# Designing a nanobody against the chaperone FliSB

The target was FliSB, a flagellar secretion chaperone from Pseudomonas aeruginosa: MYAMKAMKQYQQVSIEAQVSDANPHRLIQLLMQGGLERLAQARGAMEREQIPEKGILIGKAIGIIGGLREALDSERGGELAGNLDRLYEYMIARLVEANTSNDTSLLDEVSALLLEVKSGWDGISH

The starting binder was a 125-residue nanobody: QVQLVESGGGLVQAGGSLRLSCAASGFTSPGGALAWFRRAPGKEREFVAAIRWILGTTYYADSVKGRFTISRDHAKNTVSLQMNSLRPEDTAVYYCAAAERAHFGGRSESDYYYWGQGTRVTVSA

This is the structural model for those sequences.
């Protein structure tokens, strides 16, 4: 499966340059993909009982979702933005619980939600 | 405590329309989903449609796609099923179901923990 490898190689080339030139839609896509990658890495670390690594990766995922929440503030007043903010808050709370309980099912829940959000975001004309 | 109460069932002629409603009291999970299942006489209960509570993503069984529309109303805490172009084979008891966690695909009744008592729909020829 080569799509994930290609995206990682693309990230290594220049994420900072892409952020500098990227429109807002592209920036959100990059955040969502980074979040999904951190959650997958955290799941693997949790399964292997690599507790320090798992905690770092979950923390990075929480930070990314926090960034997605801040991006919503520029669109305040919309029902969709309010619903997404509630969902992101829920996801962060579940990640905190996943970290303390070492429950991979909570990581799977958040990954599924973020993937659904990203799928909708990717389908938006920009 | 989540409780699901269906309403809106009844008798309708083939080709007609009917709207089912489900009051989902106590359901507050942002990551959850609500669904409709149905059981026809002599058959196993089958998936009809589902909707993510917050995101609004919808899923439909192939047999109802294009004819049925699932929707939700956050203010009333309800989920609805608009059934158009009804056929005699749509005759069944329709059940509202709820899941508190994300279930990718969400089509299996084992994905849903909470269930209503059902509302009967009869479609006459």
């Amino acid at each position: 499966m080569y799509a994930m490898k290609a995206m990682k190689q693309y990230q290594q080339v220049s994420i900072e340059a892409q952020v500098s030139d990227a429109n807002p839609h592209r920036l959100i896509q990059l955040l969502m993909q980074g979040g999904l990658e951190r959650l997958a890495q955290a799941r693997g670390a949790m399964e292997r009982e690599q507790i320090p690594e798992k905690g770092i990766l979950i923390g990075k995922a929480i930070g990314i979702i926090g960034g997605l929440r801040e991006a919503l503030d520029s669109e305040r007043g919309g029902e969709l933005a309010g619903n997404l903010d509630r969902l992101y808050e829920y996801m962060i709370a579940r990640l905190v619980e996943a970290n303390t309980s070492n429950d991979t099912s909570l990581l799977d829940e958040v990954s599924a939600l973020l993937l659904e959000v990203k799928s909708g975001w990717d389908g938006i004309s920009h | 405590q989540v409780q699901l109460v269906e309403s809106g069932g009844g008798l309708v002629q083939a080709g007609g329309s009917l709207r089912l409603s489900c009051a989902a009291s106590g359901f507050t999970s942002p990551g959850g989903a609500l669904a409709w299942f149905r059981r026809a006489p002599g058959k196993e209960r089958e998936f009809v449609a589902a909707i993510r509570w917050i995101l609004g993503t919808t899923y439909y069984a192939d047999s109802v796609k294009g004819r049925f529309t699932i929707s939700r109303d956050h203010a009333k805490n309800t989920v609805s099923l608009q059934m158009n172009s009804l056929r005699p084979e749509d005759t069944a008891v329709y059940y509202c179901a709820a899941a508190e966690r994300a279930h990718f695909g969400g089509r299996s009744e084992s994905d849903y923990y909470y269930w209503g008592q059902g509302t009967r729909v009869t479609v006459s020829a």

The target site lay on helices, mixing nonpolar and aromatic residues (Leu84, Leu87, Tyr90, Leu113, Val117) with polar and charged ones (Asn83, Arg86, Arg94, Glu109, Glu116). Numbering is sequential along each chain and follows no antibody scheme.

Every verdict on binding came from a predicted interface: structures and outcomes were computed, not measured. Each round made replacements in the binding loops (CDRs) of the running best, initially the starting nanobody, which could not be placed reliably on the target.

## Round 1: Ile54Leu and Ser110Pro

With Ile54Leu in CDR2 and Ser110Pro in CDR3, the binder was predicted to come out level with the running best. One replacement reshaped a nonpolar side chain and the other restricted the backbone, but placement remained uncertain. Neither was kept.

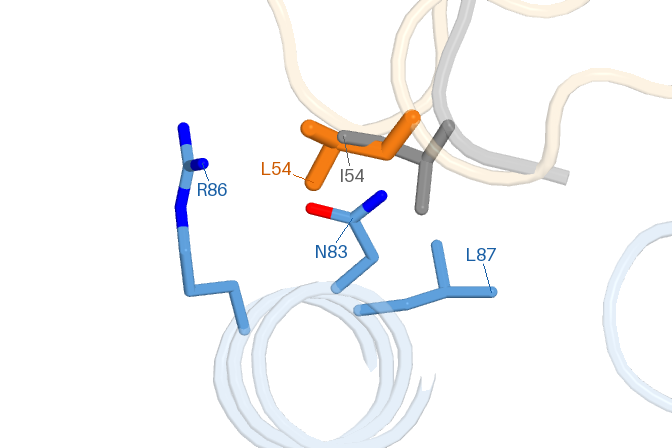
Ile54Leu, with the old side chain in gray, the new one in orange, and target Asn83, Arg86 and Leu87 in blue. Dashes in these pictures mark polar contacts in a single prediction; only those that persist from model to model count as bonds in the text.

## Round 2: Pro30Met and Arg52Asn

When the binder took on Pro30Met in CDR1 and Arg52Asn in CDR2, the result was a predicted loss of binding. The pair removed a rigid ring and a positive charge, but no dependable contacts showed which mattered. Both were discarded.

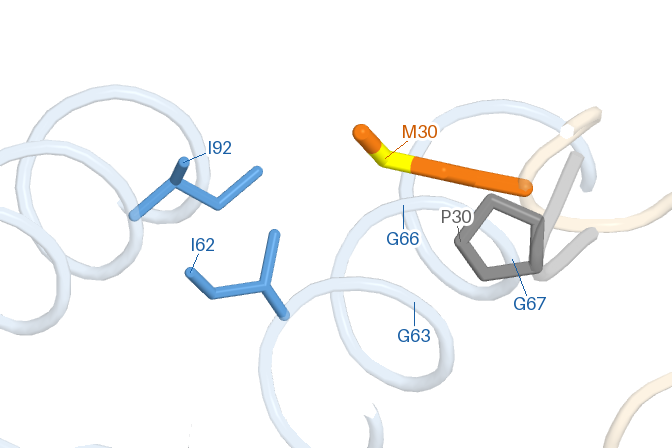
Pro30Met beside target Ile62, Gly66 and Ile92, with the old binder overlaid on the new pose.

## Round 3: Leu55Trp and Arg101Glu

The replacements were Leu55Trp in CDR2 and Arg101Glu in CDR3, and the computed outcome was a decline. Added bulk or reversed charge could have been responsible, though the binding geometry was too uncertain to tell. Both were dropped.

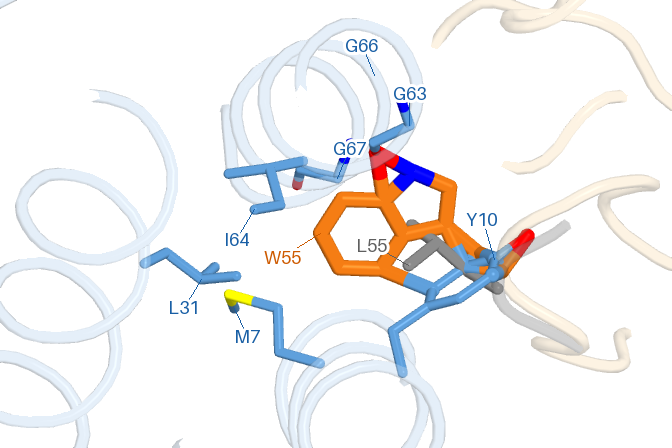
Leu55Trp beside target Met7, Tyr10 and Leu31, with the old binder overlaid on the new pose.

## Round 4: Pro30Phe and Tyr59Leu

Judged by the prediction, Pro30Phe with Tyr59Leu in CDR2 made little difference to binding. The binder did acquire a defined position: its Phe30 rested against target Ile62 and Ile92 and made a backbone hydrogen bond to target Arg69, while its Leu59 found no lasting partner. These contacts lay outside the site described above, and the pair was not kept.

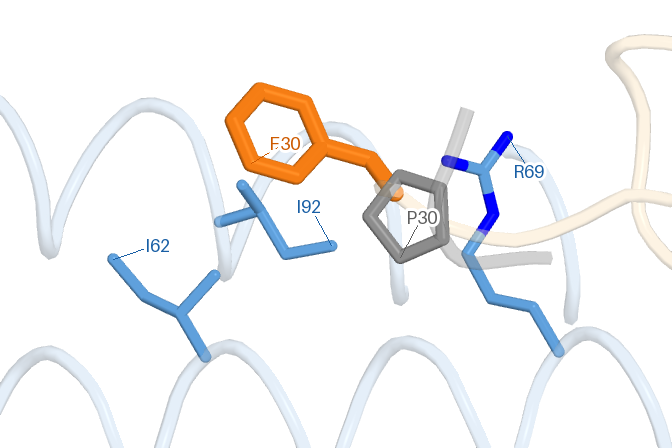
Pro30Phe beside target Ile62, Arg69 and Ile92, with the old binder overlaid on the new pose.

## Round 5: Leu55His and Tyr59Lys

With Leu55His and Tyr59Lys, the binder was expected to fall behind the running best. Both made CDR2 more polar, perhaps sacrificing useful nonpolar surface, but there was no trustworthy complex against which to check this. Both were discarded.

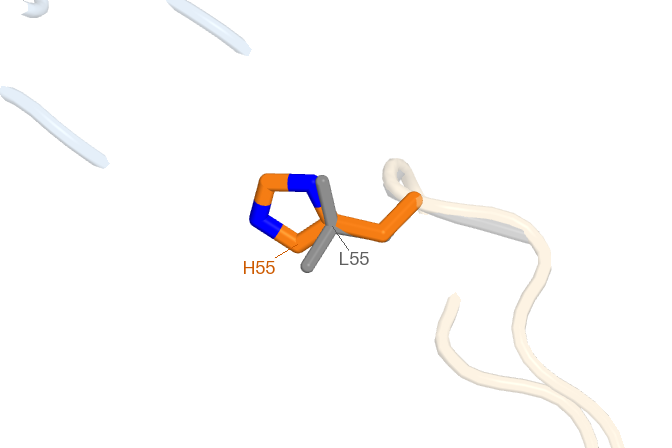
Leu55His, with the old binder overlaid on the new pose and no target residue close enough to draw.

## Round 6: Gly31Ala and Ile54Ala

Taking on Gly31Ala in CDR1 and Ile54Ala left predicted binding about the same. The previously unplaced binder now set Ala31 against target Tyr90, while its Ala54 only grazed target Leu80 and Asn83. A methyl group may have been too short to pack well at position 54. The starting design remained the running best.

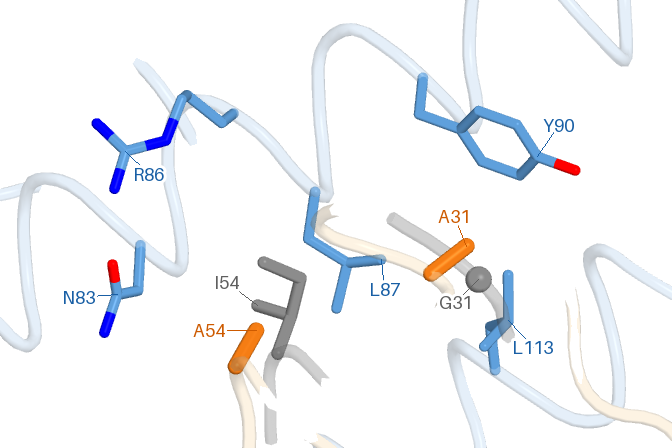
Ile54Ala and Gly31Ala, with target Asn83, Arg86, Leu87, Tyr90 and Leu113.

## Round 7: Gly31Ala and Ile54Leu

Gly31Ala was next paired with Ile54Leu, and the computed outcome was an improvement. Where placement had been uncertain, binder Ala31 now nestled against target Tyr90 and Leu113. Binder Leu54 lay against target Asn83, Arg86 and Leu87, with a backbone hydrogen bond to Asn83.

Only position 54 differed from round 6, so leucine was favored over alanine there, probably for its longer reach. The share of Ala31 was less clear, because round 1 had also changed position 110. Both replacements entered the running best.

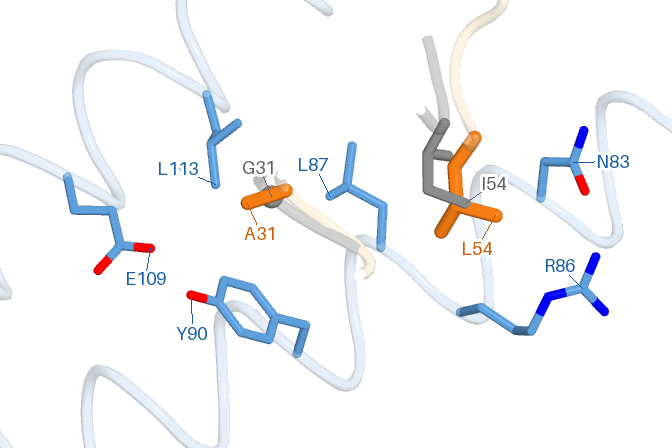
Ile54Leu and Gly31Ala, with target Asn83, Arg86, Leu87, Tyr90, Glu109 and Leu113.

## Round 8: Gly106Asp and Ser108Arg

As modelled, Gly106Asp with Ser108Arg was neutral for binding. Neither CDR3 position held on to the target before or after. Elsewhere, binder Leu55 met target Leu84, and binder Thr57 and Arg101 gained hydrogen bonds to target Glu116 and Tyr90, respectively. The extra contacts brought no evident advantage, and the pair was set aside.

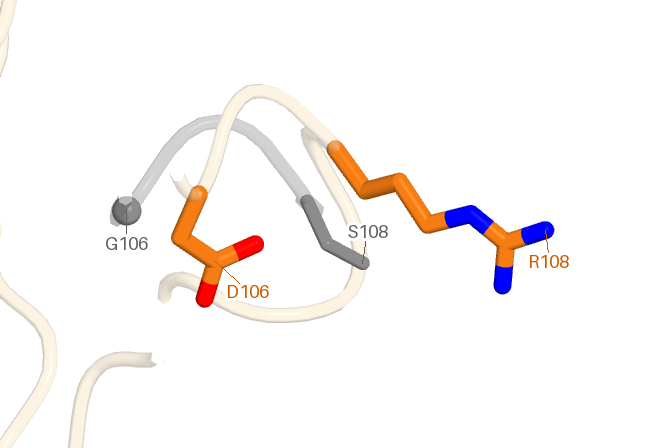
Gly106Asp and Ser108Arg, with no target residue within drawing range.

## Round 9: Ala33Ser and Ser108Arg

A binder carrying Ala33Ser in CDR1 and Ser108Arg was predicted to finish level with the running best. Neither the old nor the new residues engaged the target consistently, although binder Phe104 gained contact with target Ala112. The running best stood.

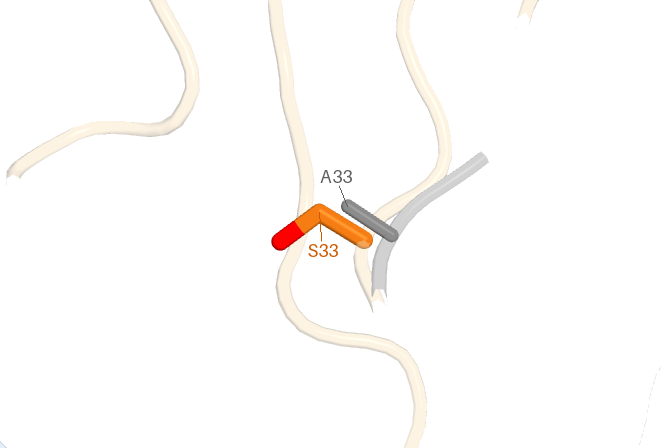
Ala33Ser, with no target residue near enough to show.

## Round 10: Ala33Ser and Gly105Asn

When the binder took on Ala33Ser and, in CDR3, Gly105Asn, predicted binding improved slightly. Both positions lacked a stable target partner before and after. However, binder Thr57 gained packing and a hydrogen bond with target Glu116, and binder Ala102 gained a backbone hydrogen bond to target Glu109. The polar replacements may have adjusted the loops indirectly, though neither could be credited alone. Both were carried forward.

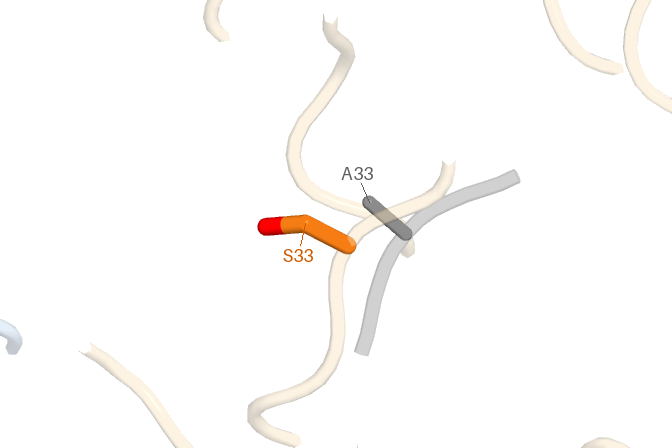
Ala33Ser, with no target residue close enough to draw.

## Round 11: Leu54Asp

One replacement was made, Leu54Asp, and the computed outcome was a steep decline. Binder Leu54 had rested on target Asn83 and Arg86, with a backbone hydrogen bond to the former, whereas the variant could not be placed reliably. Despite the nearby arginine, this spot appeared to favor nonpolar packing over a short, charged side chain. Leucine stayed.

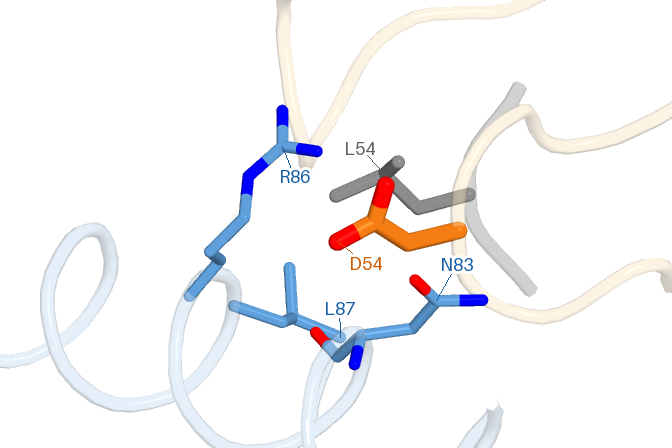
Leu54Asp, with target Asn83, Arg86 and Leu87.

## Round 12: Ser108Arg

By the prediction, Ser108Arg alone was of little consequence for binding. Like serine, arginine formed no persistent target contact. Binder Leu55 reached target Leu84, binder Arg101 hydrogen-bonded to the backbone of target Ser105, and binder Phe104 traded target Asp108 and Ser111 for Leu115. The rearrangement offered no net benefit and was not adopted.

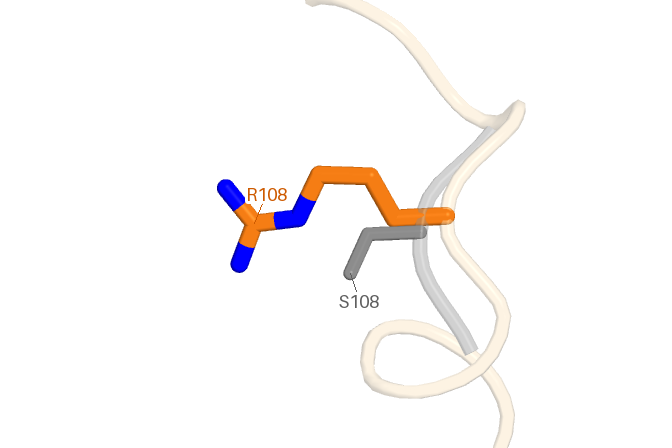
Ser108Arg, with no target residue within drawing range.

## Round 13: Ala31Met

With Ala31Met, the binder was expected to fall far behind the running best. Its Ala31 had fitted against target Tyr90 and Leu113, but methionine left it without a dependable position. The space probably accommodated a methyl group and not a long side chain. Alanine was retained.

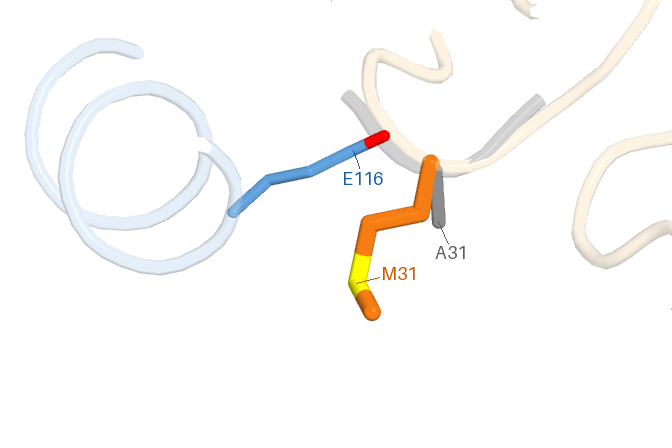
Ala31Met beside target Glu116, with the old binder overlaid on the new pose.

## Round 14: Phe104Gly

Taking on Phe104Gly in CDR3 produced no appreciable change in predicted binding. The ring had covered target Asp108, Ser111 and Ala112, and glycine maintained none of this. Binder Thr57 also lost its hydrogen bond to target Glu116, and binder Arg101 its packing against target Glu109. The ring thus seemed less important than its contacts suggested, but with nothing gained, Phe104 stayed.

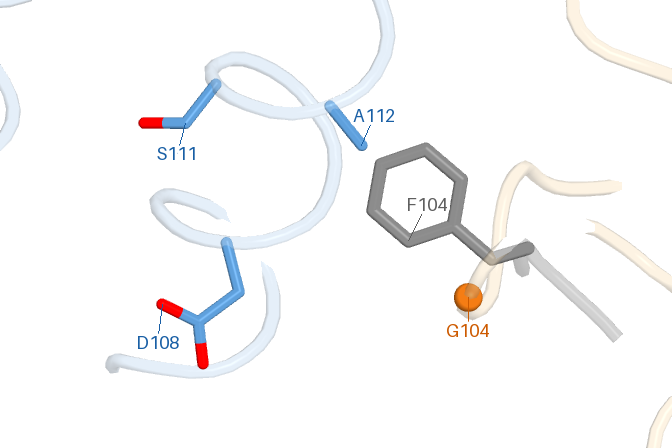
Phe104Gly, with target Asp108, Ser111 and Ala112.

## Round 15: Arg52Gln and Arg101Leu

The replacements were Arg52Gln and Arg101Leu, and computed binding declined sharply. Binder Arg52 had formed a salt bridge with target Glu116, and binder Arg101 another with target Glu109, despite lying near the target's like-charged Arg94. Without the two arginines, no reliable complex emerged. Lost charge pairing was a likely cause, although their shares could not be separated. Both arginines were kept.

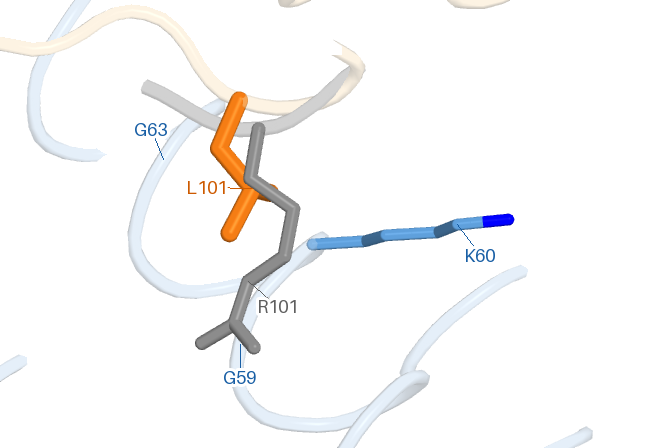
Arg101Leu beside target Gly59, Lys60 and Gly63, with the old binder overlaid on the new pose.

## Round 16: Leu54Ile and Arg101Gly

As modelled, Leu54Ile with Arg101Gly was a large loss for binding. The contacts of binder Leu54 with target Asn83 and Arg86, and of binder Arg101 with target Glu109, gave way to an uncertain placement. Isoleucine branches nearer the backbone and may have fitted poorly, while glycine could not form a salt bridge. Either could have explained the loss, and both were rejected.

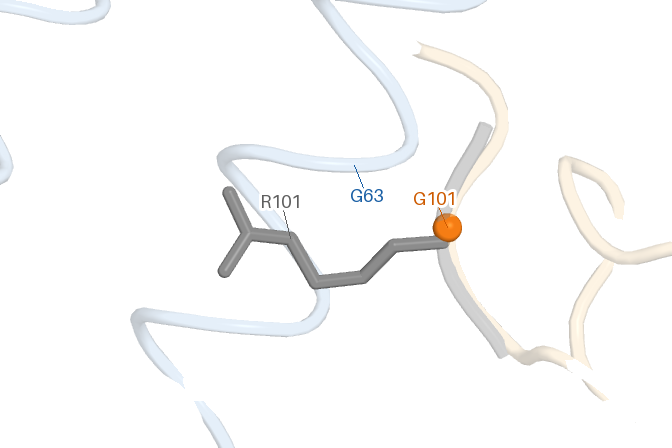
Arg101Gly beside target Gly63, with the old binder overlaid on the new pose.

## Round 17: Gly106Asp

With Gly106Asp alone, the binder was predicted to come out far ahead, and it became the running best. Neither glycine nor aspartate made sustained contact with the target. Binder Leu55 gained packing against target Leu84, but it had also done so without benefit in rounds 8 and 12, so the contacts did not explain the result.

Aspartate may have restrained CDR3. Any such benefit depended on context, since none was evident in round 8, when the binder carried Arg108 and lacked Ser33 and Asn105.

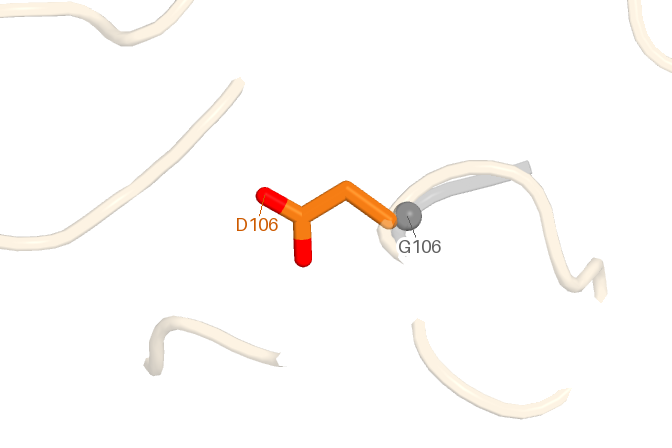
Gly106Asp, with no target residue near enough to show.

## The resulting design

The overall best combined Gly31Ala, Ala33Ser, Ile54Leu, Gly105Asn and Gly106Asp: QVQLVESGGGLVQAGGSLRLSCAASGFTSPAGSLAWFRRAPGKEREFVAAIRWLLGTTYYADSVKGRFTISRDHAKNTVSLQMNSLRPEDTAVYYCAAAERAHFNDRSESDYYYWGQGTRVTVSA

Its predicted binding was far better than that of the starting nanobody, with moderate confidence in the modelled interface.

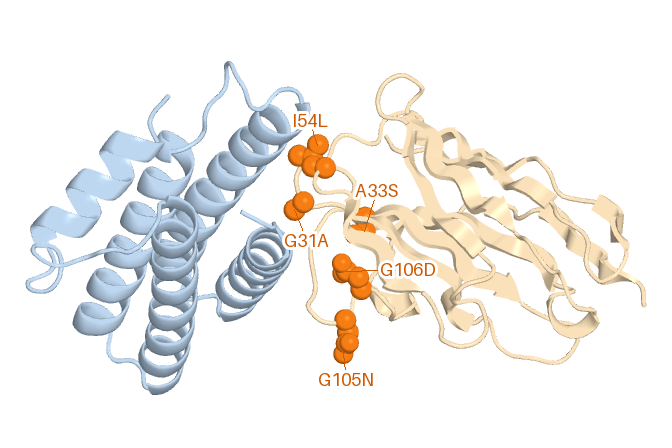
The whole final complex, with the target in pale blue, the binder in pale orange and side chains differing from the start as orange spheres.

## What this target wants from a binder

The predictions favored closely fitted nonpolar side chains: a small alanine at binder position 31 against target Tyr90 and Leu113, and leucine at 54 against target Asn83 and Arg86. Binder Leu55 extended this packing over target Leu84, Leu87 and Val117, although it was never varied alone.

They also favored keeping binder Arg52 and Arg101 opposite target Glu116 and Glu109. Binder Thr57 and Tyr59 added hydrogen bonds to the first glutamate, and binder Ala102 a backbone hydrogen bond to the second. Away from direct contact, the binder benefited from Asp106 alongside Ser33 and Asn105, whereas its Phe104 ring appeared dispensable and Arg108 added nothing.

The changes to avoid, according to the predictions, were a long side chain at binder position 31, a negative charge at 54, and combinations that removed the arginines facing the target's glutamates.